# Mutations in an antibody Fv directed at tRNA-specific adenosine deaminase

Target, tRNA-specific adenosine deaminase: MKEADDKDEQFMRKALYEAQRAAEEGEIPIGAVIVCNDRIISRAHNLTEKLHDVTAHAEMQAITAAADLLGGKYLSDCTLYVTVEPCVMCAGAIGWAQIGRIVYGASDEKRGYQFYAPRALHPKAVVTRGVLEAECRQMMQDFFKQKR

Starting Fv, with heavy chain (HC) and light chain (LC) each numbered sequentially: VH: QVQLVQSGAEVKKPGSSVKVSCKASGGDLTFITFGWVRQAPGQGLEWVGSVMPVINLPNYARKFQGRVTITADKSSNIAYMELTSLRFEDTAVYYCARVRHSSTVNYSPDVGLRMDVWGQGTTVTVSS VL: QSALTQPPSASGSPGQSVTISCTGTYNSDVSIDTVSWYQQHAGKVPKLMIFEATKRASGVPDRFSGSKSGNTASLTVSGLQAEDEADYYCSSVDTQTVRIVFGGGTKLTVL

Predicted starting complex, target first:
Amino acid sequence: MKEADDKDEQFMRKALYEAQRAAEEGEIPIGAVIVCNDRIISRAHNLTEKLHDVTAHAEMQAITAAADLLGGKYLSDCTLYVTVEPCVMCAGAIGWAQIGRIVYGASDEKRGYQFYAPRALHPKAVVTRGVLEAECRQMMQDFFKQKR
Amino acid sequence: QVQLVQSGAEVKKPGSSVKVSCKASGGDLTFITFGWVRQAPGQGLEWVGSVMPVINLPNYARKFQGRVTITADKSSNIAYMELTSLRFEDTAVYYCARVRHSSTVNYSPDVGLRMDVWGQGTTVTVSS
Amino acid sequence: QSALTQPPSASGSPGQSVTISCTGTYNSDVSIDTVSWYQQHAGKVPKLMIFEATKRASGVPDRFSGSKSGNTASLTVSGLQAEDEADYYCSSVDTQTVRIVFGGGTKLTVL
């Protein structure tokens, strides 16, 4: 478990901009960015409603776009920042992509990968949790409050 | 439809501070982002910064880092921009605007923003 | 110096077309694909005209159009009318910092 640093908050802020974008479109406000060499190479947010695709999670789209930009399928030198703990599906995709580091904000005790598939990630993957956790959680809470 | 109404004109001395307010009303304001843009007399538009009230997430232009504080009160939908250590060149009209994401830029490092609703502007004059 | 460069002025006669350019600085992180255009009449607040380089904002006449090619976005005003006399600003976003950048503005004169 790697400790958060100042760059982690800066990049999680950019994932929160993507979560805001999702909220503006009526999507669940989960955002992600993938960073390589201190540069954002992809950004994405949840699009499950707009695309009618239950797998169109922020992580899935960010991984695909980063791999396309880099011209390869493995992201071993990259960090994924995501505002909410990945689900089992996304943790599997993160594992297949061999992403070297995963940073998430808010934990998801119901759908998060830690409960269902704690070994889904690459054995050498480094995880940091709780970065801007309160902000990431607040965006989710406010979204579901307005839906009631 | 969203409307933005700003506080009135201010006259300030060099070295002092100014705090301009912007109240949003109408529409769904839950995920509003407030932006601040200024325009000195006879000059172009200049970005100052923004805030997301829902999580109090500010973003400042590099030029103003250290002198500007942008905040928001989520319950009242009022954003504030405070500029400190005022100089003569800070004389300008200060606009607030609603900042929206462009809906078609996805899956890439690119990001699009647009300001689709503008406040009436607040004239700030710095004079001795 | 802005990462977006506009000509300081442009002019045309009623009924003609005028094109205003907005060119990105080499090695900047500012995207041309996400350029917005704003119109500002003297003494008035800015108004969004075009976003995503080519899309018209709600209520904007179709004689205003946006385009892009290479590292340049363009605003074209066809069927020029006297009311089109205004300042026009392009704007985009630094993709790494999510900071907005404006061009220097173009004063459009209708002759």

All structures and mutational effects described here are computed predictions, not experimental measurements.

## HC I55P/HC L57R/LC D29G

In CDR-H2, HC I55 packs against target L16 and E135, and HC L57 against R13. In CDR-L1, LC D29 forms a salt bridge with target R39. Introducing these mutations sharply lowers predicted affinity, and the starting Fv remains the running best. No reliable pose emerges. Proline may distort the loop, arginine may repel R13, and glycine cannot form the salt bridge.

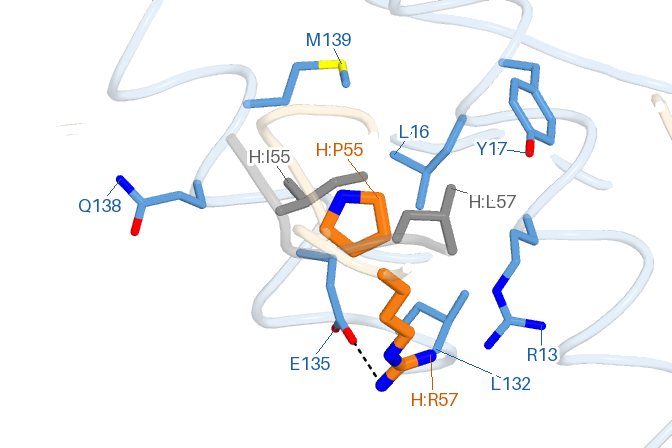
HC I55P/HC L57R near target R13, L16 and E135, with old side chains gray, new ones orange and target residues blue. The close-ups each come from a single predicted structure, whose polar contacts are dashed; a bond that most other predictions lack is treated as absent in the text.

## HC D28N/HC H101F

HC D28 in CDR-H1 only grazes target Q146. HC H101 in CDR-H3 lies against target Q20, R21 and E24, hydrogen bonding to E24 and the Y17 backbone. The predicted effect on affinity is beneficial, and this variant becomes the running best. HC N28 hydrogen bonds to Q146. HC F101 gives up the side-chain hydrogen bonds, keeps its backbone bond to E24 and adds packing on Y17. An amide donor and a nonpolar ring lying along the helix could each contribute.

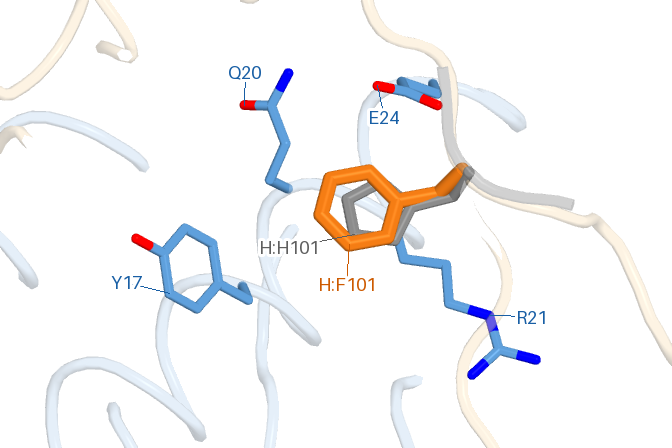
HC H101F beside target Y17, Q20, R21 and E24.

## HC L57I/HC F101L/LC V98D

HC L57 contacts target R13, HC F101 covers Y17, Q20, R21 and E24, and LC V98 in CDR-L3 rests on K14 and Y17. Carrying these mutations, the Fv is probably a much weaker binder than the running best. HC I57 adds target L132 and E135, and LC D98 bridges to R43, but HC L101 retains only Y17 and R21. HC F31 and HC V54 lose some packing, and HC N59 loses its hydrogen bond to target Y17. Leucine may cover the helix less well than a flat ring.

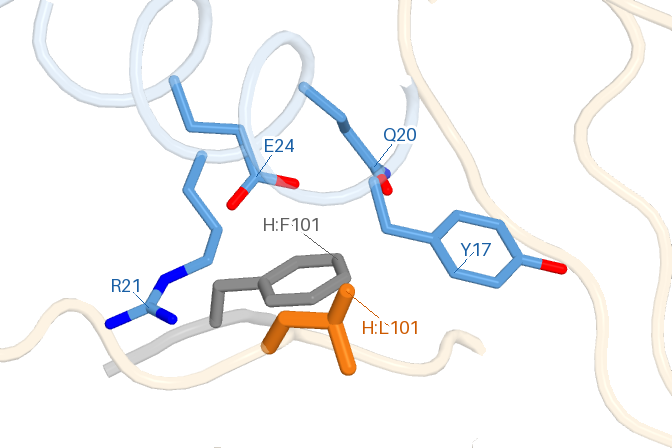
HC F101L beside target Y17, Q20, R21 and E24.

## HC F31G/HC V54T/LC Q96T

HC F31 in CDR-H1 sits among target Q20, A23, D142, F143 and Q146, with HC V54 against D142. LC Q96 packs on the target strand at R39 and I40 and hydrogen bonds to the I40 backbone. The modelled effect is to reduce binding greatly, and the variant is discarded. It has no dependable pose. Removing the ring wedged between two target helices is a plausible cause, although the shorter threonine at LC 96 may also miss the strand.

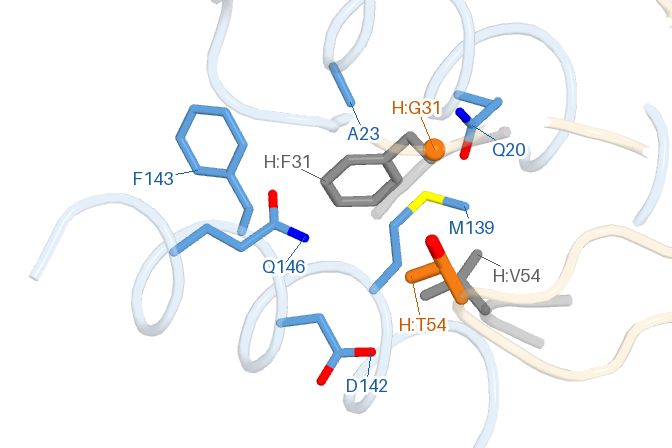
HC F31G/HC V54T near target Q20, A23, D142 and F143.

## HC S102Q/HC S108P/LC V98W

In CDR-H3, the HC S102 backbone bonds to target R21, and HC S108 brushes R43. LC V98 packs on target K14 and Y17. The prediction flags a large affinity loss, so the running best stands. HC Q102 keeps the backbone bond, HC P108 grazes target A65, and LC W98 extends to E18 and R43. However, the bonds from HC N28 to target Q146 and HC N59 to Y17 disappear, suggesting that the added bulk or the proline shifts the fit.

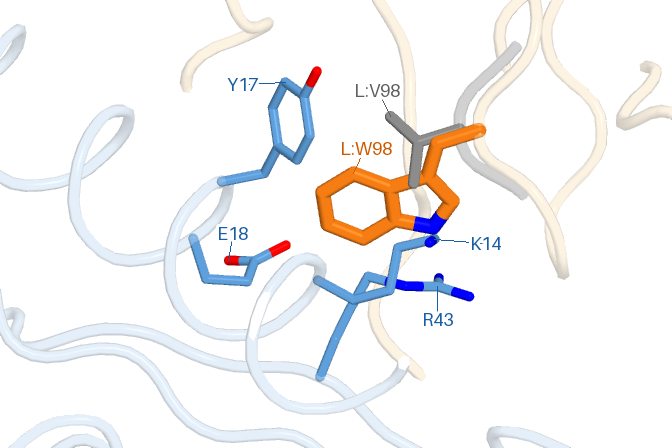
LC V98W among target K14, Y17, E18 and R43.

## HC P53K/HC P58L/HC Y107I

In CDR-H2, HC P53 has no persistent target contact and HC P58 skims target R13. HC Y107 in CDR-H3 packs on target Q61. Introducing these mutations raises predicted affinity, and all are carried forward in the new running best. The HC L58 backbone hydrogen bonds to R13, HC K53 still lacks steady contact, and HC I107 only grazes target A65. Replacing the prolines may let CDR-H2 settle against the target, but no mutation can be credited alone.

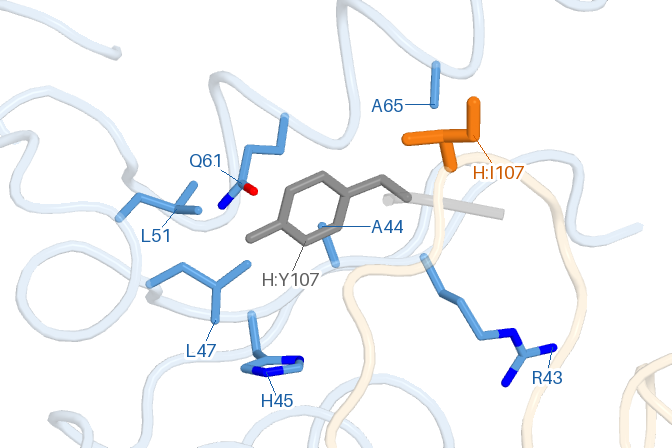
HC Y107I near target L47, Q61 and A65.

## HC N106L/HC I107P/HC D110E

Within CDR-H3, HC N106 and HC D110 lightly touch target R21 and R43, while HC I107 brushes A65. Essentially no effect on affinity is expected, and the running best is retained. HC L106 has no steady contact, HC P107 packs on A65, and HC E110 remains marginal. These side chains appear to bear little of the interface.

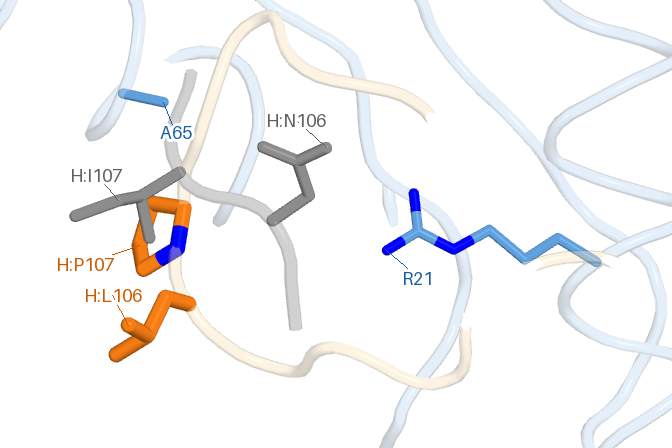
HC N106L/HC I107P with target R21 and A65.

## HC F31R/HC S103Y/LC V98K

HC F31 now packs on target M139 as well as Q20, A23, D142, F143 and Q146. The HC S103 backbone bonds to target K50, and LC V98 contacts K14 and Y17. With these mutations, the Fv is predicted to bind far more weakly than the running best. No credible complex is obtained. Arginine would put charge into a partly nonpolar pocket, and lysine would face the like-charged K14; either could be responsible, as could the bulky tyrosine.

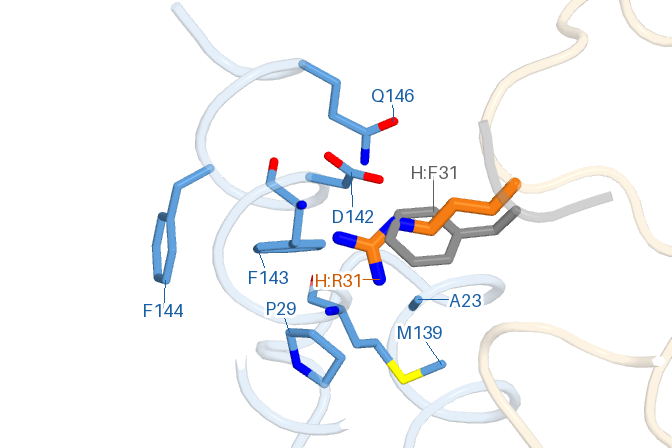
HC F31R, overlaid on the earlier design's pose, near target A23, M139, D142 and F143.

## HC I55V/HC L58I

HC I55 packs on target L16, E135, Q138 and M139, and HC L58 bonds through its backbone to R13. These mutations leave modelled binding about as it was and are not carried forward. HC V55 loses L16, while HC I58 keeps the bond, which needs no particular side-chain group. New packing of HC V105 on target K50 and L51, and of HC I107 on A65, may offset the loss.

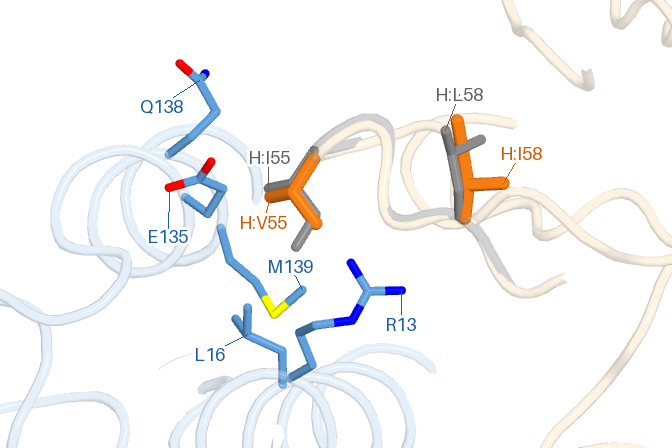
HC I55V/HC L58I with target R13, L16, E135 and M139.

## HC I55R/LC T95H

HC I55 occupies the patch around target L16 and M139, and the LC T95 backbone in CDR-L3 bonds to target R43. A large affinity loss is predicted, leaving the running best unchanged. The pose is unresolved. Although target E135 offers an opposite charge, arginine may be too long and polar for a site that accepts isoleucine or valine. The histidine could also disturb CDR-L3.

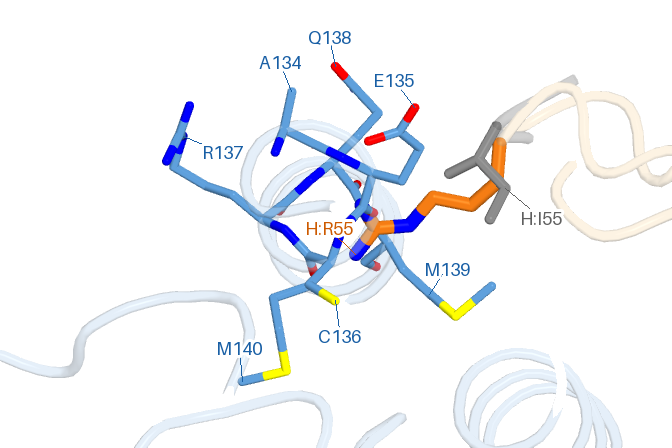
HC I55R, overlaid on the earlier design's pose, near target E135, Q138 and M139.

## HC M52H/HC F101K/LC V98Y

All the original residues pack on target Y17: HC M52 also meets Q20, HC F101 spans Q20, R21 and E24, and LC V98 reaches K14. Introducing these mutations lowers computed affinity severely, and the variant is set aside. No trustworthy pose is found. Altering the packing around Y17 from several sides is the likely problem, and lysine would bring positive charge close to R21.

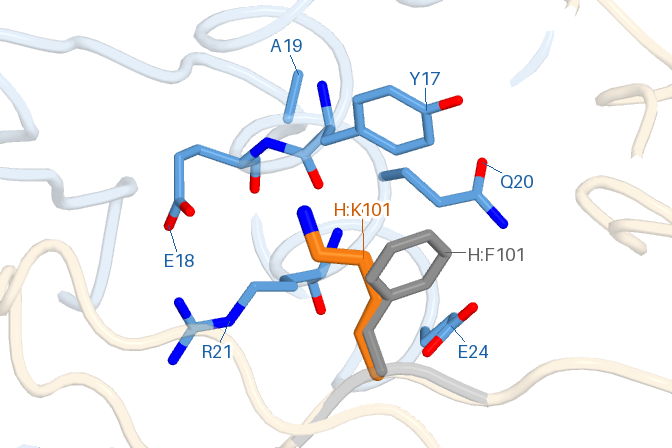
HC F101K, overlaid on the earlier design's pose, beside target Y17, Q20, R21 and E24.

## HC F31Y/HC I55W/HC L57I

HC F31 and HC I55 both contact target M139, the former beside A23 and F143, the latter beside L16. HC L57 packs on target R13 and Y17. The expected effect on affinity is strongly detrimental, and the running best holds. The complex cannot be placed with confidence. An added hydroxyl and a large indole may overfill neighbouring sites, though the leucine replacement could also contribute.

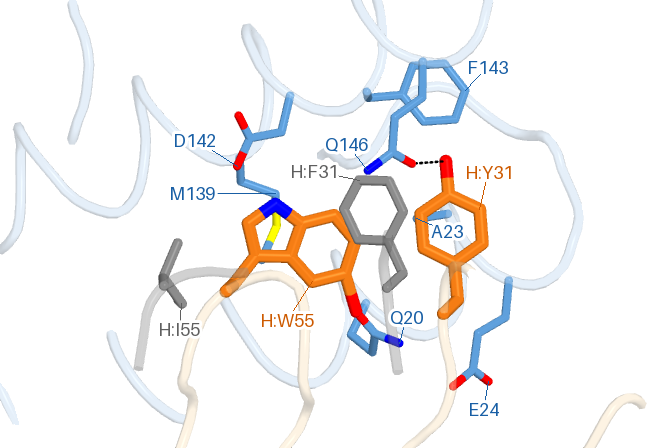
HC F31Y/HC I55W near target A23, M139, D142 and F143.

## HC R100Y/HC D110E

In CDR-H3, HC R100 forms a salt bridge with target E24, and HC D110 grazes R21 and R43. This variant probably binds much like the running best and does not replace it. HC Y100 packs on E24, and HC E110 only brushes R43. HC T30 and HC F31 lose packing on target Q146, and HC F31 also on Q20. The salt bridge seems replaceable, perhaps because ring packing compensates.

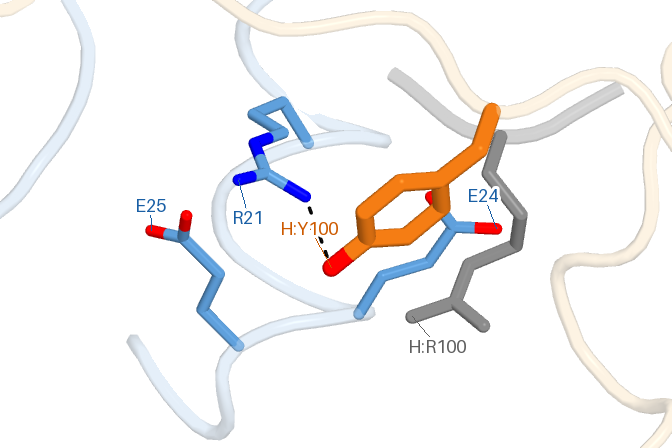
HC R100Y beside target R21, E24 and E25.

## HC N106V/LC T97H

HC N106 makes slight contact with target R21 and R43, as does LC T97 in CDR-L3 with K14. These mutations reduce predicted binding and are not adopted. HC V106 has no steady contact, and LC H97 still only grazes K14. Such small contact changes do not explain the decline.

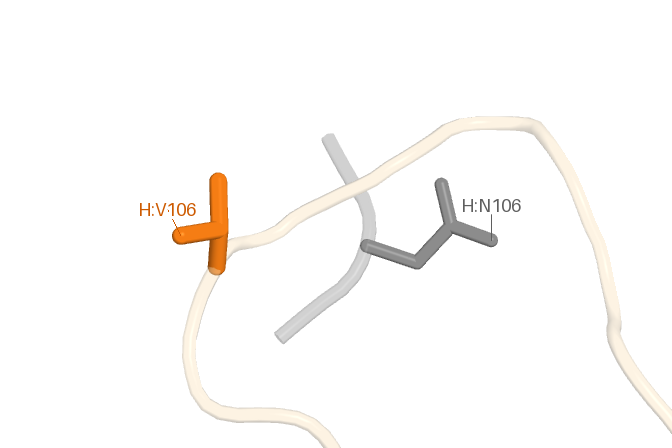
HC N106V, with the old binder overlaid on the new pose and no target residue close enough to draw.

## HC T33A/LC V98H

HC T33 in CDR-H1 hydrogen bonds to target Q20, and LC V98 packs on K14 and Y17. The prediction indicates an affinity loss, and the running best is kept. HC A33, lacking a hydroxyl, only grazes Q20. LC H98 keeps its packing and bonds to target R43, but HC N59 loses its bond to Y17. The new bond apparently does not make up for those lost.

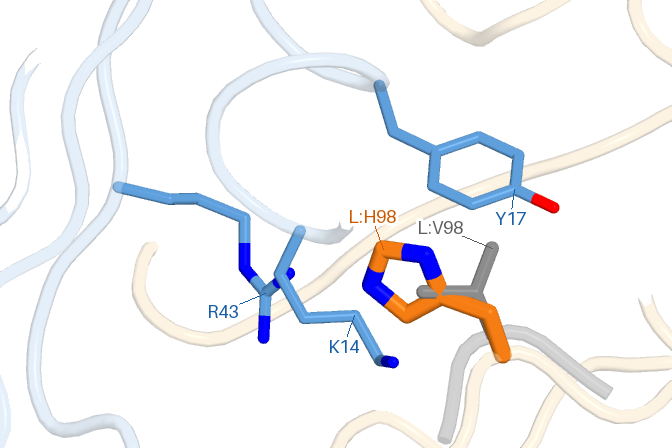
LC V98H among target K14, Y17 and R43.

## The final design and the target's preferences

The overall best design carries HC D28N/HC P53K/HC P58L/HC H101F/HC Y107I. It has a confidently modelled interface and is predicted to bind far better than the starting Fv.

Final sequence: VH: QVQLVQSGAEVKKPGSSVKVSCKASGGNLTFITFGWVRQAPGQGLEWVGSVMKVINLLNYARKFQGRVTITADKSSNIAYMELTSLRFEDTAVYYCARVRFSSTVNISPDVGLRMDVWGQGTTVTVSS VL: QSALTQPPSASGSPGQSVTISCTGTYNSDVSIDTVSWYQQHAGKVPKLMIFEATKRASGVPDRFSGSKSGNTASLTVSGLQAEDEADYYCSSVDTQTVRIVFGGGTKLTVL

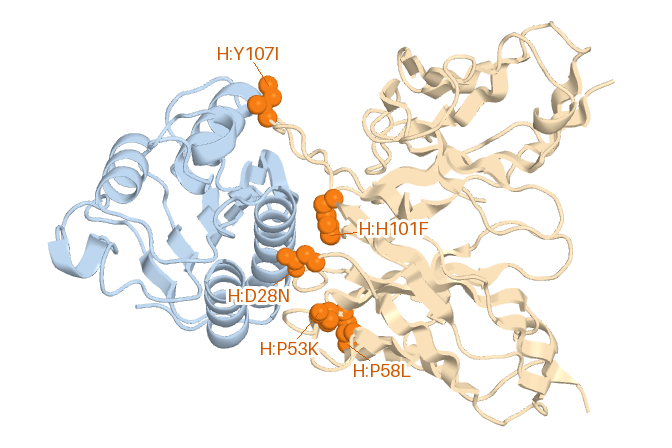
The final complex, with the target pale blue, the binder pale orange and side chains that differ from the start as orange spheres.

The predictions favor close, largely nonpolar packing on the target helices spanning R13 to E24 and E135 to Q146. Phenylalanine suits HC 31, between target A23 and F143, and HC 101, along Y17 to E24. HC 55 suits isoleucine or valine beside target M139. HC M52, HC L57 and LC V98 surround target Y17. Every variant altering LC V98 fares worse, and wherever a pose is available, the new residue reaches target R43 while HC N59 loses its bond to Y17.

The favored polar contacts are an amide at HC 28 for target Q146, a hydroxyl at HC 33 for Q20, asparagine at HC 59 for Y17, and a backbone bond from a non-proline HC 58 to R13. LC D29 and LC Q96 hold the target strand at R39 and I40. HC 100, HC 107 and HC 110 appear more permissive.

The predictions argue against charge or extra bulk at HC 31, HC 55 and LC 98, against removing the rings at HC 31 and HC 101, and against trading established contacts for new ones at the edge. Because every variant combines mutations, these preferences for individual positions remain inferences.